# Substitutions in a minibinder against a STAS domain-containing protein

A phenylalanine on a loop is the only aromatic residue in this site on the target, a STAS domain-containing protein. Acidic loop residues lie near it, and the adjoining helices mix hydrophobic side chains with polar and charged ones. The binder, a 78-residue miniprotein, meets this surface mainly through two helices. Nothing here is measured in an experiment: structures and binding effects alike are computed predictions.

Target sequence: MTFFPTPHDLPECTLLGFPSEIDLSNADVVLVGALDVVDARRDRLRLLVLDLTRTHFMDSQGVRVIAGLRVRLPRPAQLRVAARPEGMASRVLELTGMRRDVPVYDNLAEAIES

Starting binder sequence: MIVLRSADEEKAFTVEPSQLSSDTILDIFDAGEEFAAEMREGSDIILEYGGKTYIAKTKDEARPILFDLLLDMLEEQR

In silico complex, binder last:
Amino acid sequence: MTFFPTPHDLPECTLLGFPSEIDLSNADVVLVGALDVVDARRDRLRLLVLDLTRTHFMDSQGVRVIAGLRVRLPRPAQLRVAARPEGMASRVLELTGMRRDVPVYDNLAEAIES
Amino acid sequence: MIVLRSADEEKAFTVEPSQLSSDTILDIFDAGEEFAAEMREGSDIILEYGGKTYIAKTKDEARPILFDLLLDMLEEQR
Repeated sequence: MTFFPTPHDLPECTLLGFPSEIDLSNADVVLVGALDVVDARRDRLRLLVLDLTRTHFMDSQGVRVIAGLRVRLPRPAQLRVAARPEGMASRVLELTGMRRDVPVYDNLAEAIES
Repeated sequence: MIVLRSADEEKAFTVEPSQLSSDTILDIFDAGEEFAAEMREGSDIILEYGGKTYIAKTKDEARPILFDLLLDMLEEQR
């Protein structure tokens, strides 16, 4: 089952839930949905957290979605990722070098509070 | 070394460990997909790594296998 990102409305922070699997079949939908949320909050957005803690499969398409969001996120908003340690999403982000550009935290609470 | 080839063709796409890094893995994956796109339809697609052989019936099936093997090879270098 593929989930569309689900925003969570906190003051100054928006949470987007990524689907359980992200690949070529859904990457465009995830990116467009995330950008719609960003556009809706443009001037008020300070922190965007991508919740990959329930994502158990991700390939290069998922990396490209995250990279695309990073490039398009209006300043001064920050981008952070939450992903389970030892999970596939965390493995992919480490090995592809994405962690050099986007902070990755072990859980949502750390991503929000850091 | 990773090898990607059609069962019916002599040409192969190969990835040596020295080519692979965090900076090159996505470009290498794209190159492998471009190579696979030129394969004749109907042939089995063979991937080889670490003494193991993987057989895919379609390019869509081969795609995640190639990415996993690239990740595995990169991880083994660390």

Each trial makes a substitution in the parent, meaning the best binder so far, and is compared with that parent.

## Trial 1: E75H

Does E75H make this design a better binder? No, it is predicted to make a far worse one. In the parent, E75 on helix 2 forms a salt bridge with target R91 and rests against target L95. The variant cannot be placed reliably on the target, so the contacts of histidine are unknown. Losing the negative charge opposite R91 is a plausible cause, and the parent keeps E75.

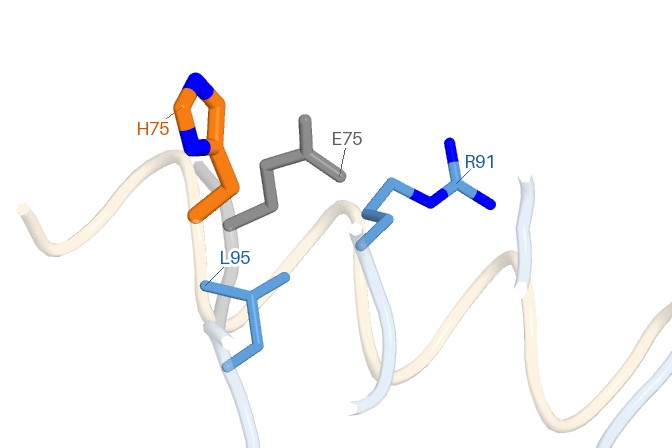
E75H beside target R91 and L95, with the old side chain in gray, the new one in orange and target residues in blue. In every panel, a dashed line is a polar contact in that particular model; the discussion ignores those that don't recur across predictions.

## Trial 2: F29W

Is F29W bad news for binding? Yes, the prediction is for weaker binding. F29 on binder helix 1 lies against target S60, and tryptophan extends that contact to target D59 and V92. The added contacts do not explain the decline, though the larger ring may be awkward to accommodate. The substitution is dropped.

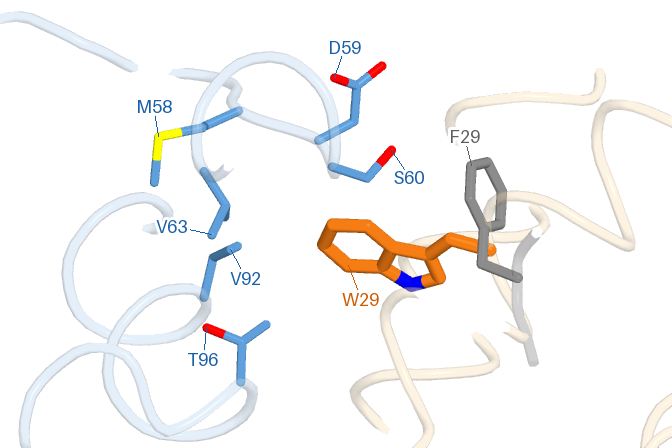
F29W with target M58, D59, S60, V63, V92 and T96.

## Trial 3: P64R

Does P64R favour binding or disfavour it? It strongly favours it in the model. Proline on binder helix 2 touches target F57, the loop phenylalanine. Arginine keeps that contact and adds salt bridges to target E21 and D23.

Its long side chain can lie along a ring while its charged tip reaches acidic groups, which probably outweighs a new, close approach of like charges between binder D60 and target D23. P64R is carried forward in the new parent.

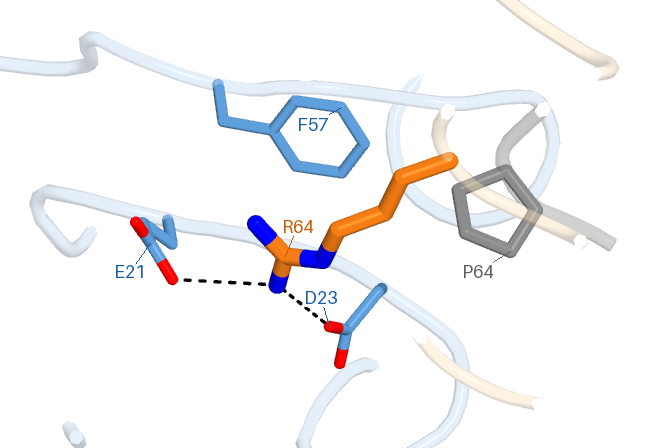
P64R with target E21, D23 and F57.

## Trial 4: L26I

How does L26I change affinity for the target? It is predicted to lower it. L26 on binder helix 1 nestles against target S60, V63, R64 and T96, and isoleucine keeps all but the arginine. The two side chains are equal in size, but isoleucine branches closer to the backbone, so shape seems to matter here as well as hydrophobicity. Leucine stays.

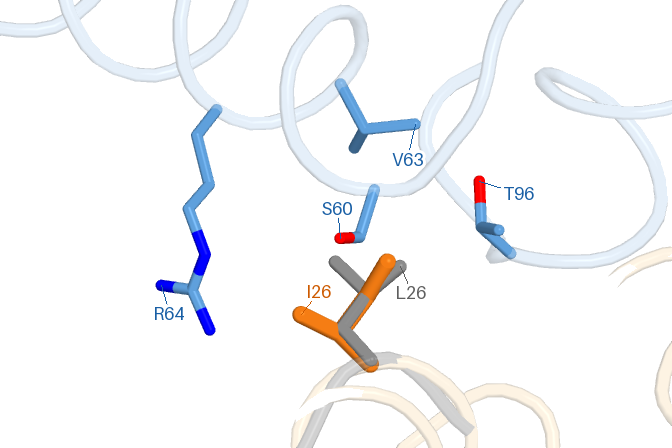
L26I with target S60, V63, R64 and T96.

## Trial 5: D72P

Does D72P make a better binder? No, a much worse one, according to the prediction. D72 on binder helix 2 pairs with target R91, whereas proline makes no lasting contact with the target. Proline also lacks the backbone amide hydrogen that a helix uses for hydrogen bonding. The lost charge and a disturbed helix could both contribute, and this trial cannot separate them. The parent is unchanged.

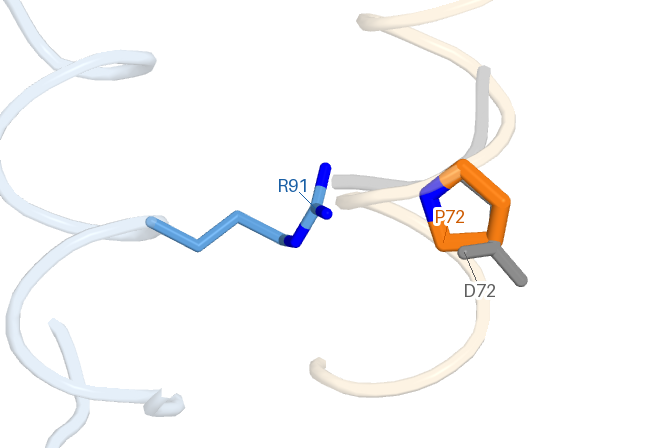
D72P with target R91.

## Trial 6: F67Q

Might F67Q be bad news for binding? Yes, modelled binding weakens. F67 on binder helix 2 sits against target D59, M88 and V92. Glutamine still touches target M88, reaches F57 and hydrogen-bonds to the backbone of M58, but leaves D59 and V92.

Elsewhere, binder S22 and I25 lose their packing against target T96, and binder D27 loses its salt bridge to target R64. The ring may therefore help seat the whole binder in a way the new hydrogen bond cannot. F67 is retained.

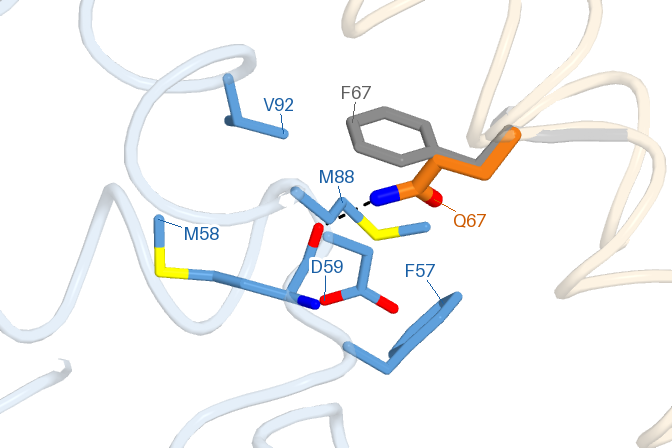
F67Q with target F57, M58, D59, M88 and V92, the old binder overlaid on the new pose.

## Trial 7: R64K

Does R64K in the binder favour binding or disfavour it? Neither, it seems from the prediction. On helix 2, lysine preserves the salt bridge to target E21 and the contact with F57, but gives up the bridge to target D23. Binder R63 now touches that aspartate, while binder I25 and F29 slip away from target T96 and S60, respectively.

A long, positive side chain that reaches target E21 appears to be enough. With no clear gain, the parent keeps arginine.

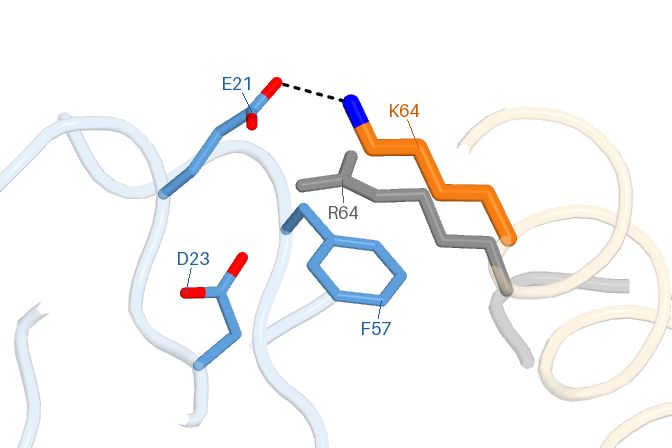
Binder R64K with target E21, D23 and F57.

## Trial 8: F29Q

How does F29Q change affinity for the target? It leaves the computed affinity about the same. In this parent, F29 on helix 1 touches target D59 and S60, while glutamine touches only S60. Binder F67 gains contact with that serine, but binder D30 loses its hydrogen bond to it. Binder L26 also parts from target T96, and binder L71 from target R91.

Position 29 apparently can do without an aromatic ring, perhaps because an amide suits its polar neighbours. The parent stays as it is.

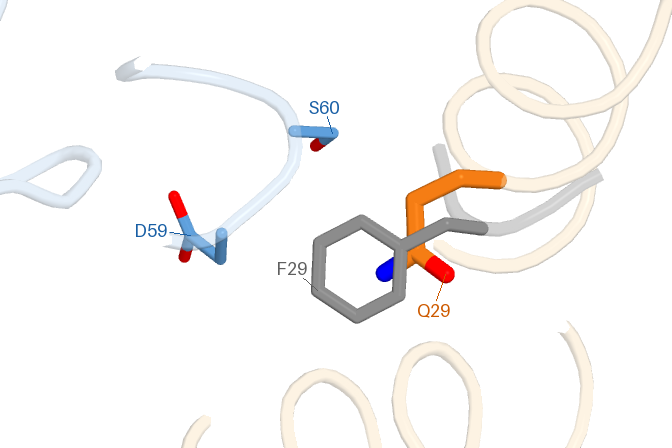
F29Q with target D59 and S60.

## Trial 9: F29L

Does F29L improve the binder? No, it is expected to bind less well. Where phenylalanine lies against target D59 and S60, leucine only grazes target S60 and R64. Binder S22 and L26 lose their packing against target T96, and L26 also loses target V63.

Leucine offers neither a flat ring nor a polar group to this patch, which may leave helix 1 less well seated. It is not kept.

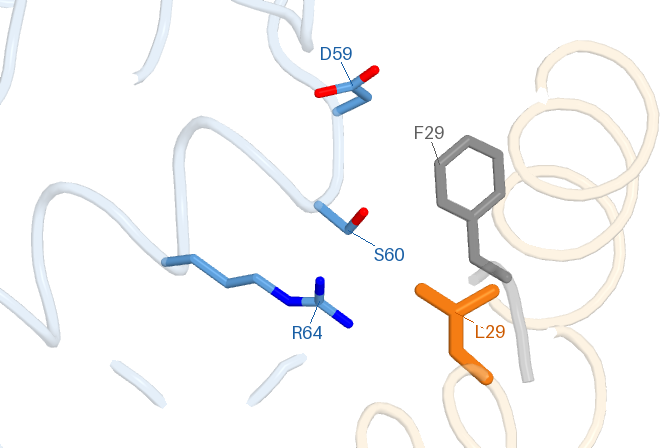
F29L with target D59, S60 and R64.

## Trial 10: D30L

Is D30L bad news for binding? Yes, very bad news in the model. D30 on binder helix 1 hydrogen-bonds to target S60 and forms a salt bridge with target R64. Leucine's side chain can do neither and finds no stable partner, and binder L26 loses touch with target T96. The size of the drop suggests that these polar interactions anchor the helix, and D30 remains.

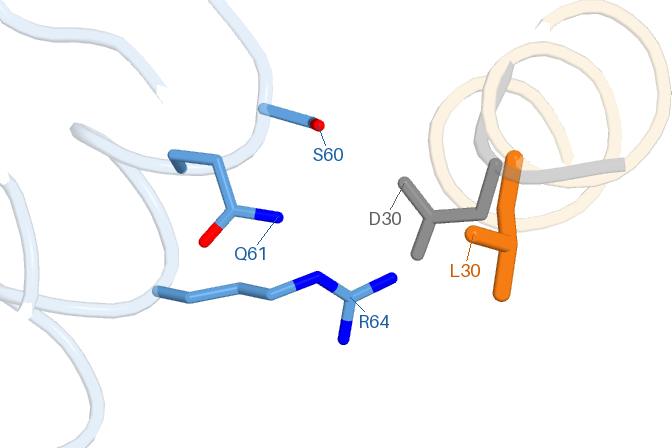
D30L with target S60, Q61 and R64.

## Trial 11: D68I

Does D68I favour binding or disfavour it? It is predicted to favour it. D68 on binder helix 2 merely brushes target R91, whereas isoleucine settles against target F57. Binder F67 gains contact with target S60, and binder L71 with target M88. The like charges of binder D60 and target D23 also separate.

Hydrophobic packing on the ring probably helps offset the losses: binder L26 leaves target T96, and binder R63 no longer pairs with target D59. D68I joins P64R in the parent.

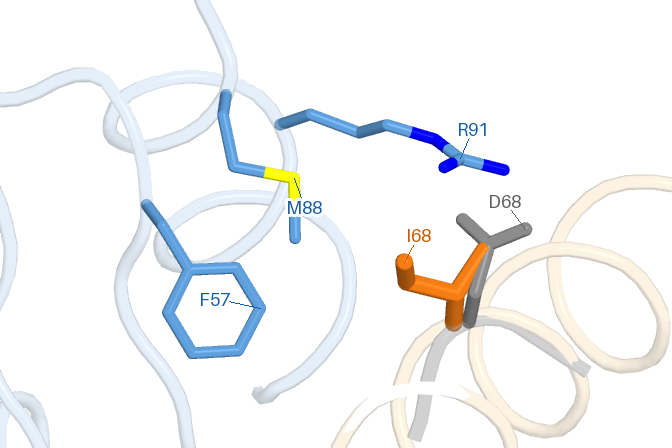
D68I with target F57, M88 and R91.

## Trial 12: R64Y

How does R64Y in the binder change affinity? It sharply lowers the predicted affinity. Tyrosine on helix 2 still touches target F57, but arginine's salt bridge to target E21 is gone. A restored bridge from binder R63 to target D59 and a new contact from binder I68 to target M88 do not compensate.

Proline, tyrosine, lysine and arginine all reach F57, yet the positive residues fare much better, which points to charge as the deciding feature. Arginine stays.

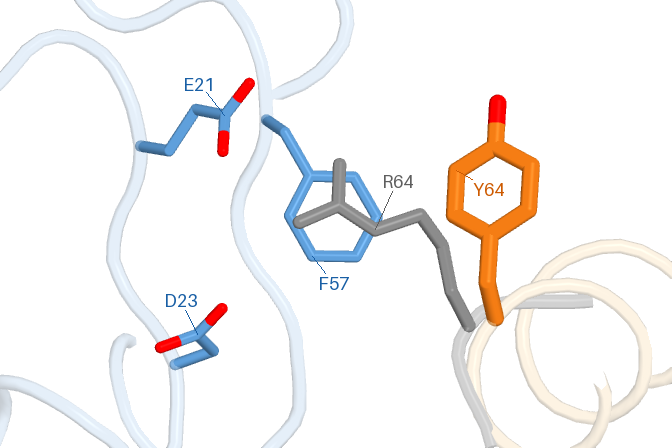
Binder R64Y with target E21, D23 and F57.

## Trial 13: R78I

Does R78I make a better binder? No, the prediction is essentially no different. R78, in the loop that ends the binder, forms a salt bridge with target E94 and leans on target L95. Isoleucine loses the bridge and hardly reaches L95. Chain ends tend to be mobile and exposed to water, which may be why these contacts count for little. The parent retains R78.

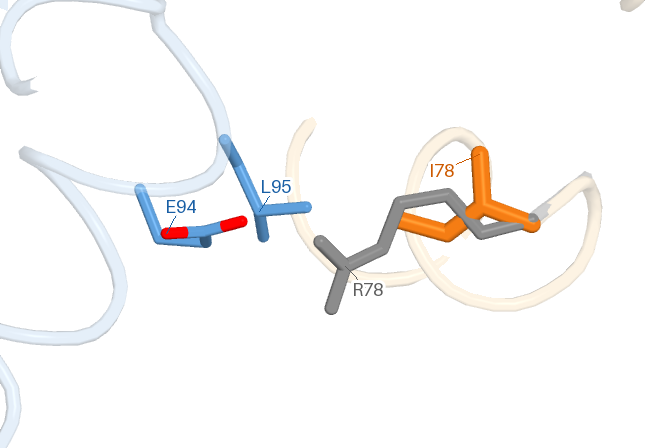
R78I with target E94 and L95.

## Trial 14: L26W

Would L26W be bad news for binding? Yes, computed binding is far weaker. In this parent, L26 on helix 1 touches target S60 and V63, and tryptophan keeps both and adds target T96. The contacts alone do not account for the loss. One reading is that the bulky ring fits poorly between the binder and target helices. The substitution is set aside.

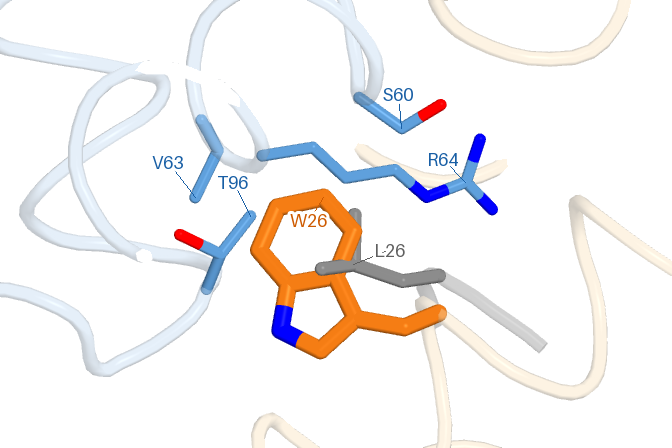
L26W with target S60, V63, R64 and T96.

## Trial 15: L71Y

Does L71Y favour binding or disfavour it? It heavily disfavours it in the prediction. L71 on binder helix 2 lies against the hydrophobic side chains of target M88 and L95. With tyrosine, the modelled arrangement is too uncertain for new contacts to be read. A longer, rigid side chain with a polar tip may not fit this patch, and the parent keeps L71.

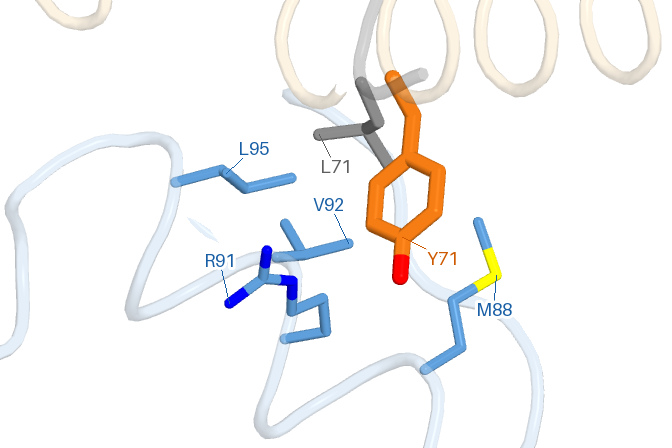
L71Y with target M88, R91, V92 and L95.

## Trial 16: L26Y

How does L26Y change affinity for the target? It is expected to lower it greatly. Leucine's packing against target S60 and V63 gives way to a glancing touch on S60. Other contacts around helix 1 go too: binder D23 loses its salt bridge to target R100, binder I25 leaves target T96, and binder F29 leaves target S60.

Together with the isoleucine and tryptophan variants, this suggests a space suited to leucine in both size and shape. L26 stays.

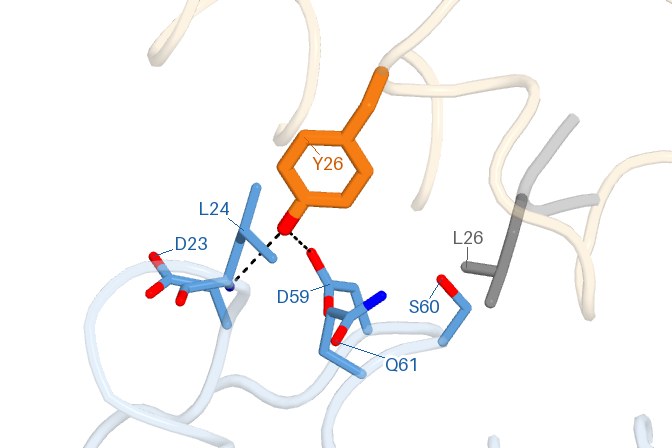
L26Y with target D23, L24, D59, S60 and Q61, the old binder overlaid on the new pose.

## Trial 17: F29H

Does F29H make this design a better binder? Yes, it is predicted to. The parent's F29 on helix 1 touches only target S60. Histidine lies against both D59 and S60 and hydrogen-bonds to the serine. Binder L26 regains target T96, and binder D30 adds a hydrogen bond to target Q61.

Histidine combines a flat ring, like phenylalanine, with polar atoms, like glutamine, which may explain why it suits this spot. F29H is carried forward.

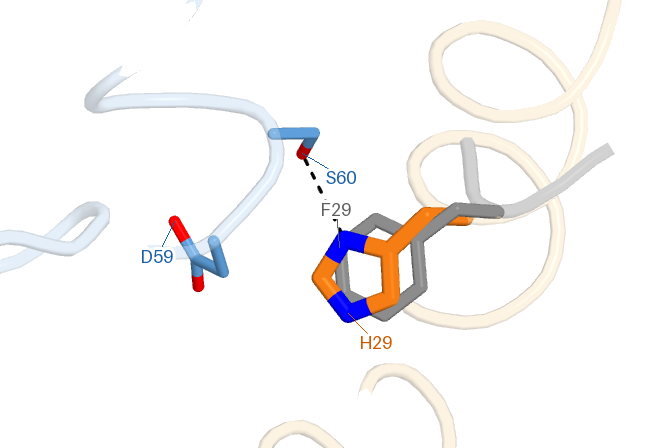
F29H with target D59 and S60.

## The resulting design

The best design overall is P64R/D68I/F29H. It is predicted to bind far better than the starting binder, and its interface is modelled with confidence.

Final binder sequence: MIVLRSADEEKAFTVEPSQLSSDTILDIHDAGEEFAAEMREGSDIILEYGGKTYIAKTKDEARRILFILLLDMLEEQR

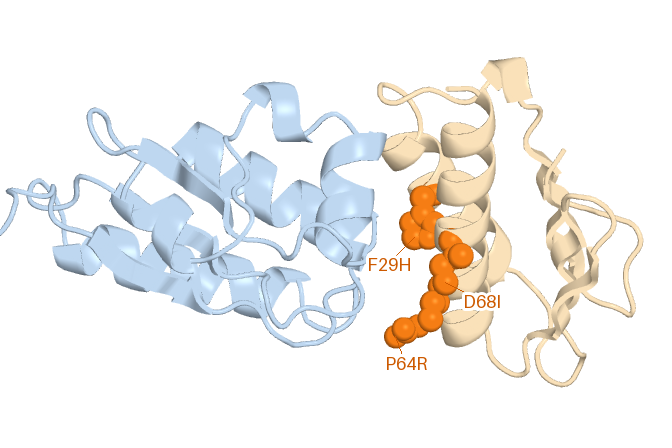
The whole final complex, with the target in pale blue, the binder in pale orange and the side chains of P64R/D68I/F29H as orange spheres.

## What does this target want from a binder?

On binder helix 1, the predictions favour leucine at 26, against target V63 and its neighbours, and aspartate at 30, facing target S60, Q61 and R64. Position 29 does best with a compact ring that can hydrogen-bond to target S60.

On binder helix 2, they favour arginine or lysine at 64 to pair with target E21, and a hydrophobic side chain such as isoleucine at 68 to cover target F57. Binder F67 and L71 supply the packing around target M88, V92 and L95, while acidic residues at 72 and 75 meet target R91. Position 78 tolerates the loss of its salt bridge.

The predictions argue against isoleucine or large aromatics at binder position 26, tryptophan or leucine at 29, glutamine at 67, tyrosine at 71 and proline at 72. They also favour keeping the charges at 30, 64 and 75, where replacing the charged residue with a neutral one brings a large loss in computed binding.